# Fitting a helical minibinder to a Pichia kinase regulatory subunit

How can a binder cover aromatic and aliphatic side chains while satisfying the charged groups and histidines among them? That is the problem posed by this site on the cyclin-dependent kinases regulatory subunit from Pichia. Every structure and binding outcome here is a prediction, with no experimental measurement behind it.

Target sequence: MQDLQQEQAQAQEQAKAQAQAQAQAQLQRHQQQHPSHYGASQVPRPKPLTPQERERIFAYRDKYYYSPRYADDDYEYRHVALPRDMLKIIPSDFFDESGTFKILLEDEWRSQLGITQSLGWVHYGCHAPEPHILLFRKPKN

Starting 67-residue minibinder: SADDELVEAIYKNPEYYKAYQDIMAKGYHKGKLKLLKNAKAQRRYAFRKMFKEFPELKELYKKLLKQ

Backbone model:
């Protein structure tokens, strides 16, 4: 009698913990669908590239495509397309579970991936069918 | 698939892939691609725009669909 009640109580606590974990995961997916500076800081950061990894990645820099700017009322935008073959050599911790880039901090896309553009650009893309395209925006002055 | 083969053909020509990447990125920015159900639909939207600018790609796609 006591052993059964104890097992049932433990199962209820495990179910409660699983439900809380599922709710937290769903909340995190919602926050990722509405990207912000806060969302990028809540995700584990990629490790700095080793010198060998950086050399391999930086060899692609001449093949990066930098789009012209475009705008709406609030932001200027630009996208940078990396060569598709480059995705195979970028360490996996730059990507989330869906296989798209994490929202990258400035050091991560500038210093680690070698993307060169003026100050103020923020990586904001959270999903694209072409995962090698990074979307940037900056506030209008 | 014919869609994959068309994308590969696009990426062999710098004029094609720059236009394709611009269409994909600007469609995403304007929210049009985010509203489409899936990646296949998003690519098909971009294909229609590409065919308007590069009609020869429409003829290539028709050929790929027959295989």
């Amino acid at each position: 009698m006591q052993d059964l009640q104890q097992e049932q109580a433990q199962a209820q606590e495990q179910a409660k913990a699983q439900a809380q974990a599922q709710a937290q995961a769903q909340l995190q997916r919602h926050q990722q669908q509405h990207p912000s500076h806060y969302g990028a800081s809540q995700v584990p950061r990629p490790k700095p590239l080793t010198p060998q990894e950086r050399e391999r990645i930086f060899a692609y820099r001449d093949k990066y495509y930098y789009s012209p700017r475009y705008a709406d009322d609030d932001y200027e935008y630009r996208h940078v397309a990396l060569p598709r073959d480059m995705l195979k050599i970028i360490p996996s911790d730059f990507f989330d579970e869906s296989g798209t880039f994490k929202i990258l901090l400035e050091d991560e896309w500038r210093s680690q991936l070698g993307i060169t553009q003026s100050l103020g650009w923020v990586h904001y893309g959270c999903h694209a069918p072409e995962p090698h395209i990074l979307l940037f925006r900056k506030p209008k002055n | 698939s014919a869609d994959d083969e068309l994308v590969e053909a696009i990426y062999k020509n710098p004029e094609y892939y720059k236009a394709y990447q611009d269409i994909m990125a600007k469609g995403y920015h304007k929210g049009k691609l985010k509203l489409l159900k899936n990646a296949k639909a998003q690519r098909r939207y971009a294909f229609r725009k590409m065919f308007k600018e590069f009609p020869e790609l429409k003829e290539l796609y028709k050929k790929l669909l027959k295989q």

The target's strands present H79, I133 and L135, its loops carry Y65, Y70 and the stretch from H127 to H132, and a helix supplies R84. Binder helix 1 lies by R84, helix 2 crosses the strands, and helix 3 meets P129 and E130. Each design is made from, and compared with, the best design so far.

## The strands and their rim

The first design combines A25I and R43K. Binder A25 rests against target H79, while R43 forms a salt bridge with target E130. The pair is expected to hurt and is dropped. No reliable bound arrangement emerges, so contacts cannot say which substitution is responsible.

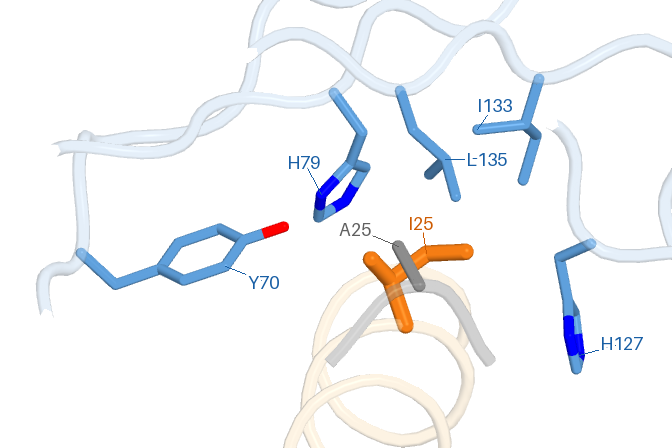
A25I near target Y70, H79 and L135, with the old side chain gray, the new one orange and target residues blue. In every panel, a dashed line is a polar contact in that particular model; some don't hold up in repeat predictions, and the text doesn't count them.

Next come E8D, at a salt bridge to target R84, and M24I, where methionine touches target P129 and E130. This design is expected to be a stronger binder, and both substitutions are kept. D8 preserves the bridge, I24 meets target H79 and H127, and binder Y28 gains contact with target Y70. Helix 2 may sit better, though neither substitution can take sole credit.

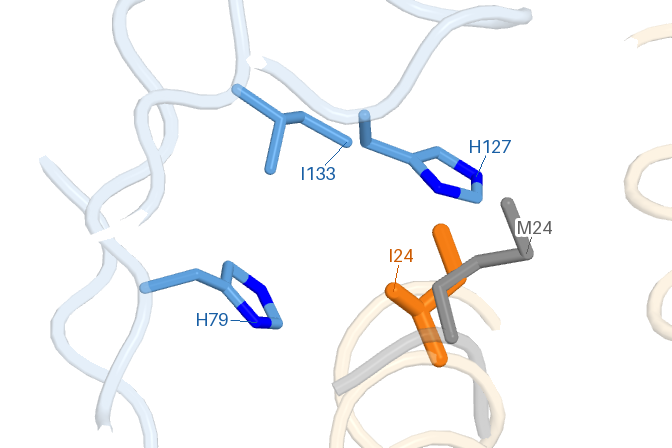
M24I beside target H79, H127 and I133, with the old binder overlaid on the new pose.

D8E restores the longer acid opposite target R84, while Q42R replaces a helix 3 glutamine lying against target H127 and P129. Together they are predicted to impair binding and are set aside. The salt bridge survives, but R42 keeps only H127, which binder L33 no longer touches. Looser packing on this loop may be the cost.

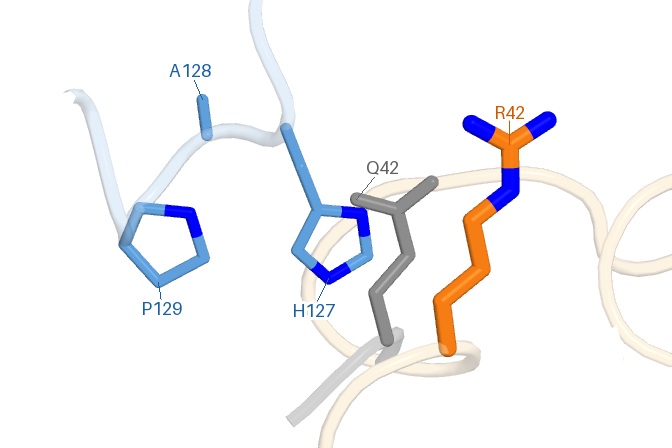
Q42R beside target H127, A128 and P129.

## Around target R84 and the H127–H132 loop

Y20N, Q21N and Y28N place asparagines along helix 2. Binder Y20 hydrogen-bonds to target E130, and Q21 to target H79 while touching Y65. Binder Y28 lies against target Y70, H127 and L135, hydrogen-bonding to H127. The design is expected to be a far weaker binder and is discarded. It has no dependable pose, plausibly because small amides cannot replace the rings' surface and reach.

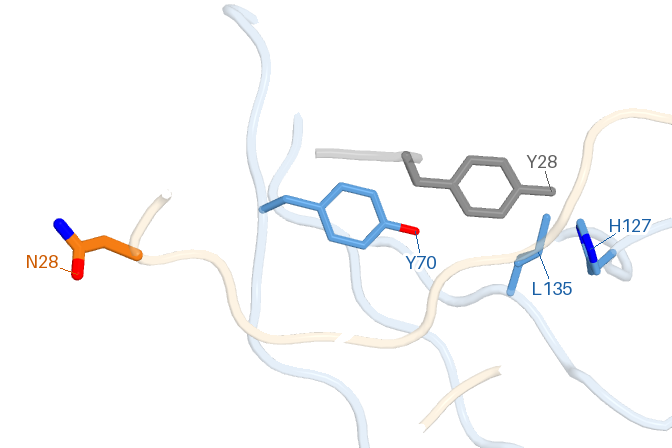
Y28N overlaid on the earlier pose, near target Y70, H127 and L135.

Y11W enlarges a helix 1 ring that touches target R84 and hydrogen-bonds to H132, and Y20R changes the partner of target E130. These are predicted to impair binding severely and are not kept. The binder cannot be placed with confidence, so offering E130 an opposite charge is apparently insufficient in this combination.

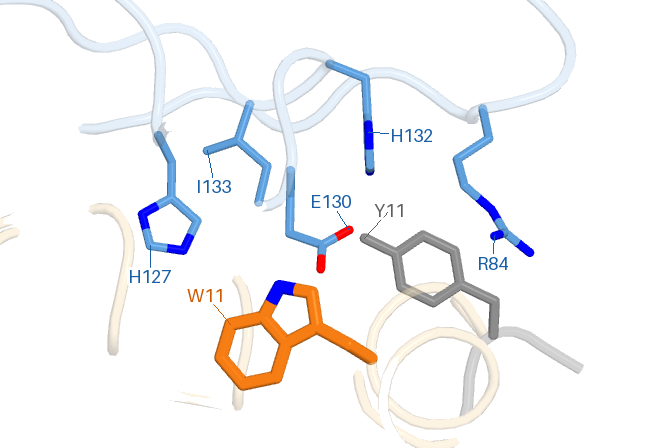
Y11W overlaid on the earlier pose, near target R84, E130 and H132.

V7I alters a residue that only grazes target R84 and E130. With it comes R43N, replacing an arginine that pairs with E130 and hydrogen-bonds to the backbone of target P129. The pair is expected to hurt greatly and is dropped. No clear complex results; asparagine's lack of length and charge is a possible cause.

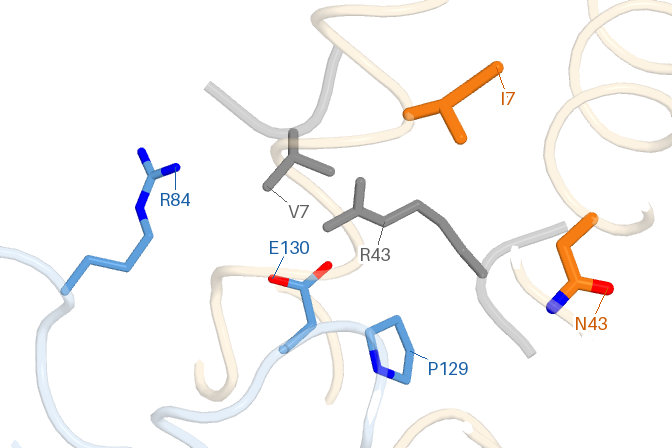
R43N and V7I overlaid on the earlier pose, near target R84, P129 and E130.

D8N neutralizes the partner of target R84, and Q42K puts a charge where glutamine meets target H127 and P129. The result is expected to be a weaker binder, so D8 and Q42 stay. N8 only brushes R84, K42 keeps just P129, and helix 2 contacts rearrange around target H79. Losing the salt bridge probably contributes.

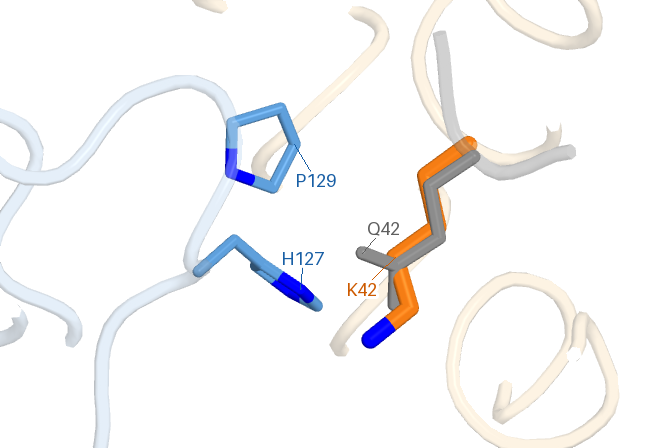
Q42K by target H127 and P129, with the old binder overlaid on the new pose.

## The Y65–Y70 stretch and the tyrosine contacts

V7L, A25L and A46L put a leucine in each helix. Binder V7 skims target R84 and E130, A25 now sits loosely by target Y65, S67, P68, Y70 and H79, and A46 has no consistent partner. The trio is predicted to improve binding and is carried forward. L25 settles against P68 and Y70, while L7 and L46 make only glancing contact, and binder I24, L33 and Q42 lose their packing with target H127. Filling space at position 25 is a plausible explanation, but it is not tested alone.

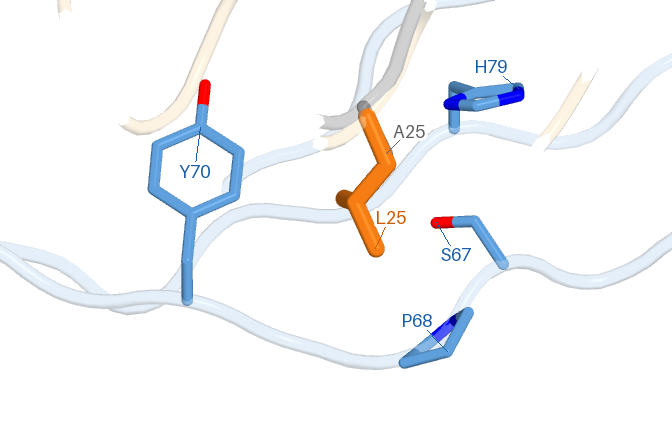
A25L among target S67, P68, Y70 and H79, with the old binder overlaid on the new pose.

Y28E exchanges the ring against target Y70, H127 and L135 for an acid, while K37S changes a binder loop residue with no lasting target contact. This is expected to hurt badly, and neither is retained. The pose becomes uncertain, perhaps because a carboxylate is costly to shield from water beside a leucine and aromatic rings.

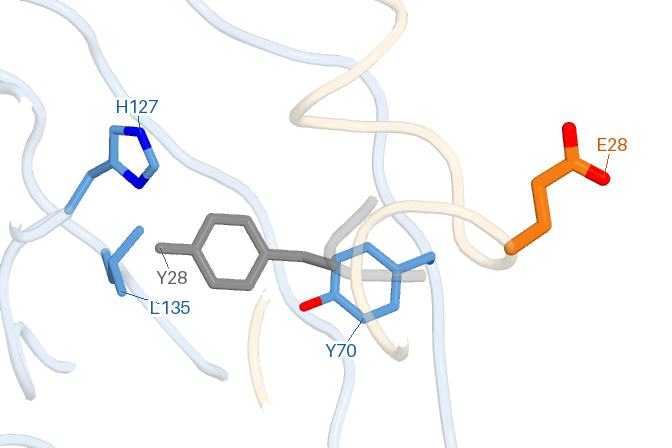
Y28E overlaid on the earlier pose, near target Y70, H127 and L135.

On helix 1, D4S accompanies Y11L. Binder D4 scarcely reaches target R84, whereas Y11 touches R84 and H132 and now hydrogen-bonds to both E130 and H132. The design is expected to be a much weaker binder and is dropped. No trustworthy pose remains, consistent with leucine lacking both the flat ring and the hydroxyl.

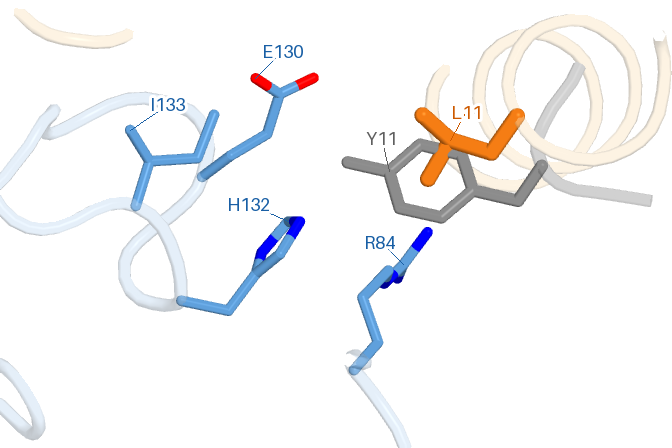
Y11L among target R84, E130, H132 and I133.

Y17M replaces a helix 2 ring resting on target Y65, and R43D reverses the charge of the residue bonded to the target's P129 backbone. They are predicted to impair binding sharply and are discarded. The complex is unresolved, but aspartate cannot donate arginine's hydrogen bond and may repel target E130.

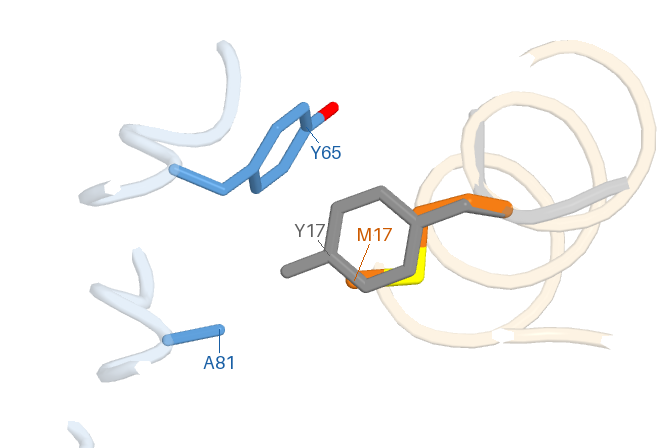
Y17M overlaid on the earlier pose, near target Y65 and A81.

Y28Q puts a neutral amide where tyrosine meets target Y70, H127 and L135, and K37A trims the loop lysine that lacks a steady partner. This design is expected to be a far weaker binder and is not kept. Again no pose is reliable. Neutral and acidic replacements fare alike, which suggests that the missing tyrosine matters beyond any charge penalty.

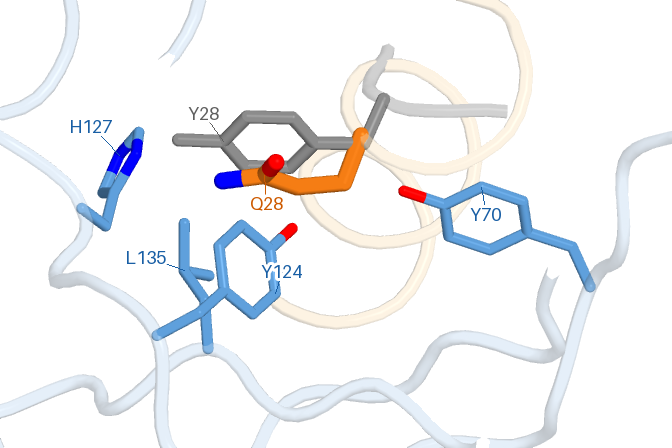
Y28Q overlaid on the earlier pose, near target Y70, H127 and L135.

Y17F, made alone, removes the hydroxyl from the ring touching target Y65. It is expected to help and joins the best design so far. F17 still touches Y65, so the contacts do not explain the gain. Perhaps the hydroxyl was losing water without gaining a partner.

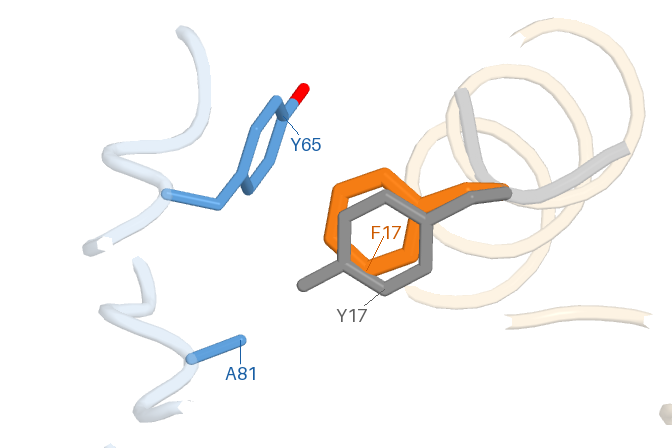
Y17F beside target Y65 and A81.

## Target P129 and the neighboring surface

Q42G removes the side chain lying against target P129. It is predicted to impair binding, and glutamine stays. G42 hardly reaches the proline, and binder A39 and R43 also lose their packing there, although L7 gains contact with target R84. Lost surface and glycine's flexibility may both loosen helix 3.

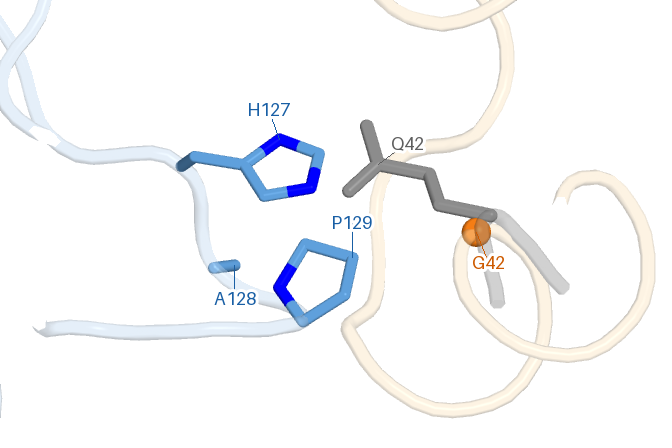
Q42G beside target H127, A128 and P129.

The next design combines Y11F, Y20K and L25I. Binder Y11 hydrogen-bonds to target E130 and H132, Y20 bonds to E130, and L25 covers target P68 and Y70. The combination is expected to hurt considerably and is dropped. With no convincing pose, the cause stays open: the hydroxyls serving E130 are gone, and isoleucine, branching close to the backbone, may fit poorly at position 25.

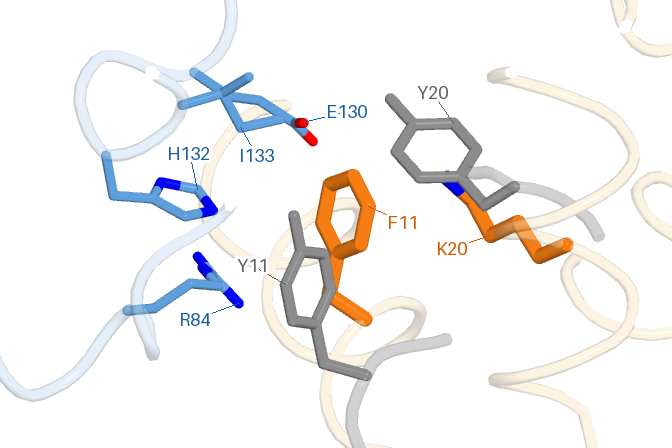
Y11F and Y20K overlaid on the earlier pose, near target R84, E130 and H132.

Q21M replaces a glutamine that touches target Y65 and hydrogen-bonds to H79, while G27A changes a helix 2 position with no steady target contact. The design is expected to be a stronger binder, and both are adopted. M21 lies against Y65 and I133, binder L25 adds target S67 and H79, and I24 trades H79 for H127. Nonpolar packing may outweigh the lost hydrogen bond, and alanine may steady the helix; their shares cannot be separated.

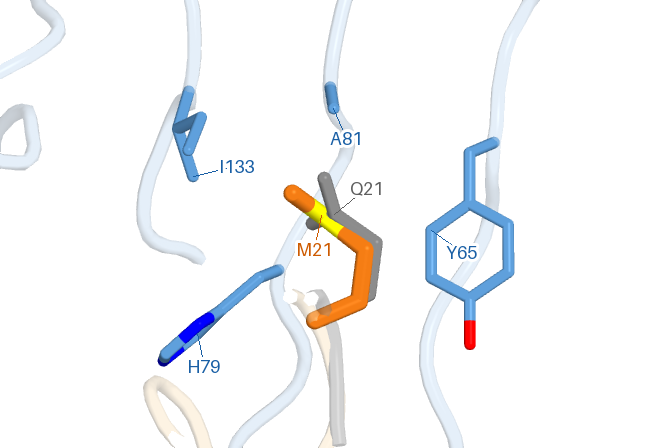
Q21M among target Y65, H79, A81 and I133.

L7V and Y20N both shorten residues now resting against target E130, with Y20 also hydrogen-bonding to it. They are predicted to impair binding greatly and are set aside. No secure placement is found. Earlier designs adopt a pose with valine at position 7, which makes the loss of Y20 the likelier cause.

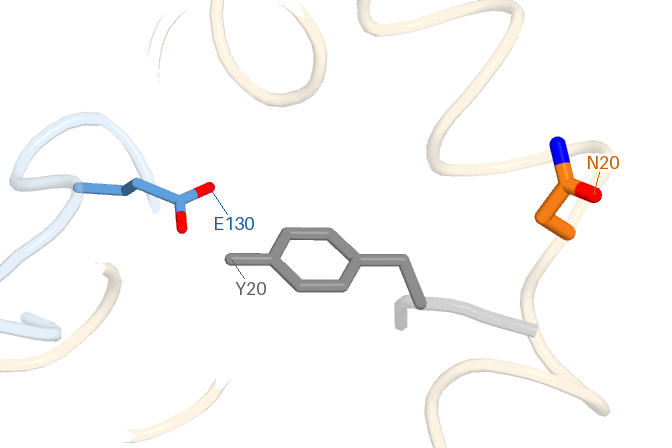
Y20N overlaid on the earlier pose, near target E130.

L46F, a single substitution, enlarges a helix 3 residue that just brushes target H127. The design is expected to be a much weaker binder, so leucine remains. F46 does press against H127, but binder L25 loses target S67 and Y28 loses target H79. The ring may push helix 2 out of place, making a local contact at the expense of the wider fit.

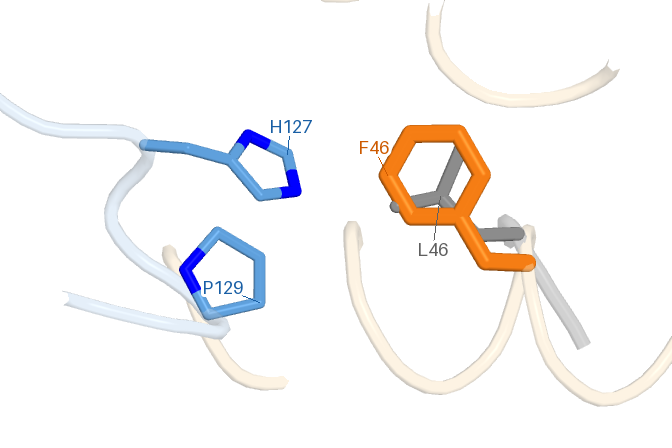
L46F beside target H127 and P129.

## The whole interface

The best design overall is the one produced by Q21M and G27A, which also carries V7L, E8D, Y17F, M24I, A25L and A46L. It is expected to be a far stronger binder than the start, and its interface is modelled with confidence.

Final sequence: SADDELLDAIYKNPEYFKAYMDIILKAYHKGKLKLLKNAKAQRRYLFRKMFKEFPELKELYKKLLKQ

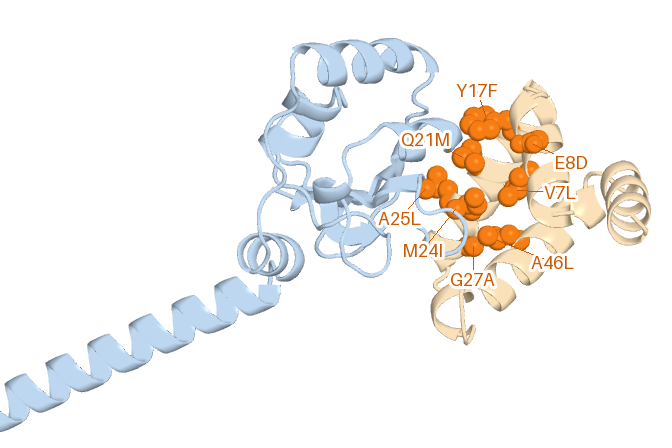
The final complex, with the target pale blue, the binder pale orange and side chains that differ from the start as orange spheres.

The predictions favor a largely nonpolar face on binder helix 2: phenylalanine at 17 against target Y65, methionine at 21 reaching I133, isoleucine at 24 by H127, leucine at 25 over P68 and Y70, and tyrosine at 28 spanning Y70, H79, H127 and L135. Around that face they favor specific polar partners: aspartate at binder position 8 for target R84, tyrosines at 11 and 20 for E130, with Y11 also serving H132, and glutamine at 42 and arginine at 43 for P129.

They disfavor designs that replace binder Y11, Y20, Y28 or R43, neutralize D8, put isoleucine at 25, place glycine or a positive charge at 42, or enlarge L46 to phenylalanine. Only Y17F, Q42G and L46F are tested alone, so the other preferences are inferred from combinations. Overall, the modelled site favors close nonpolar packing without crowding, with the hydrogen bonds and salt bridges at its rim kept intact.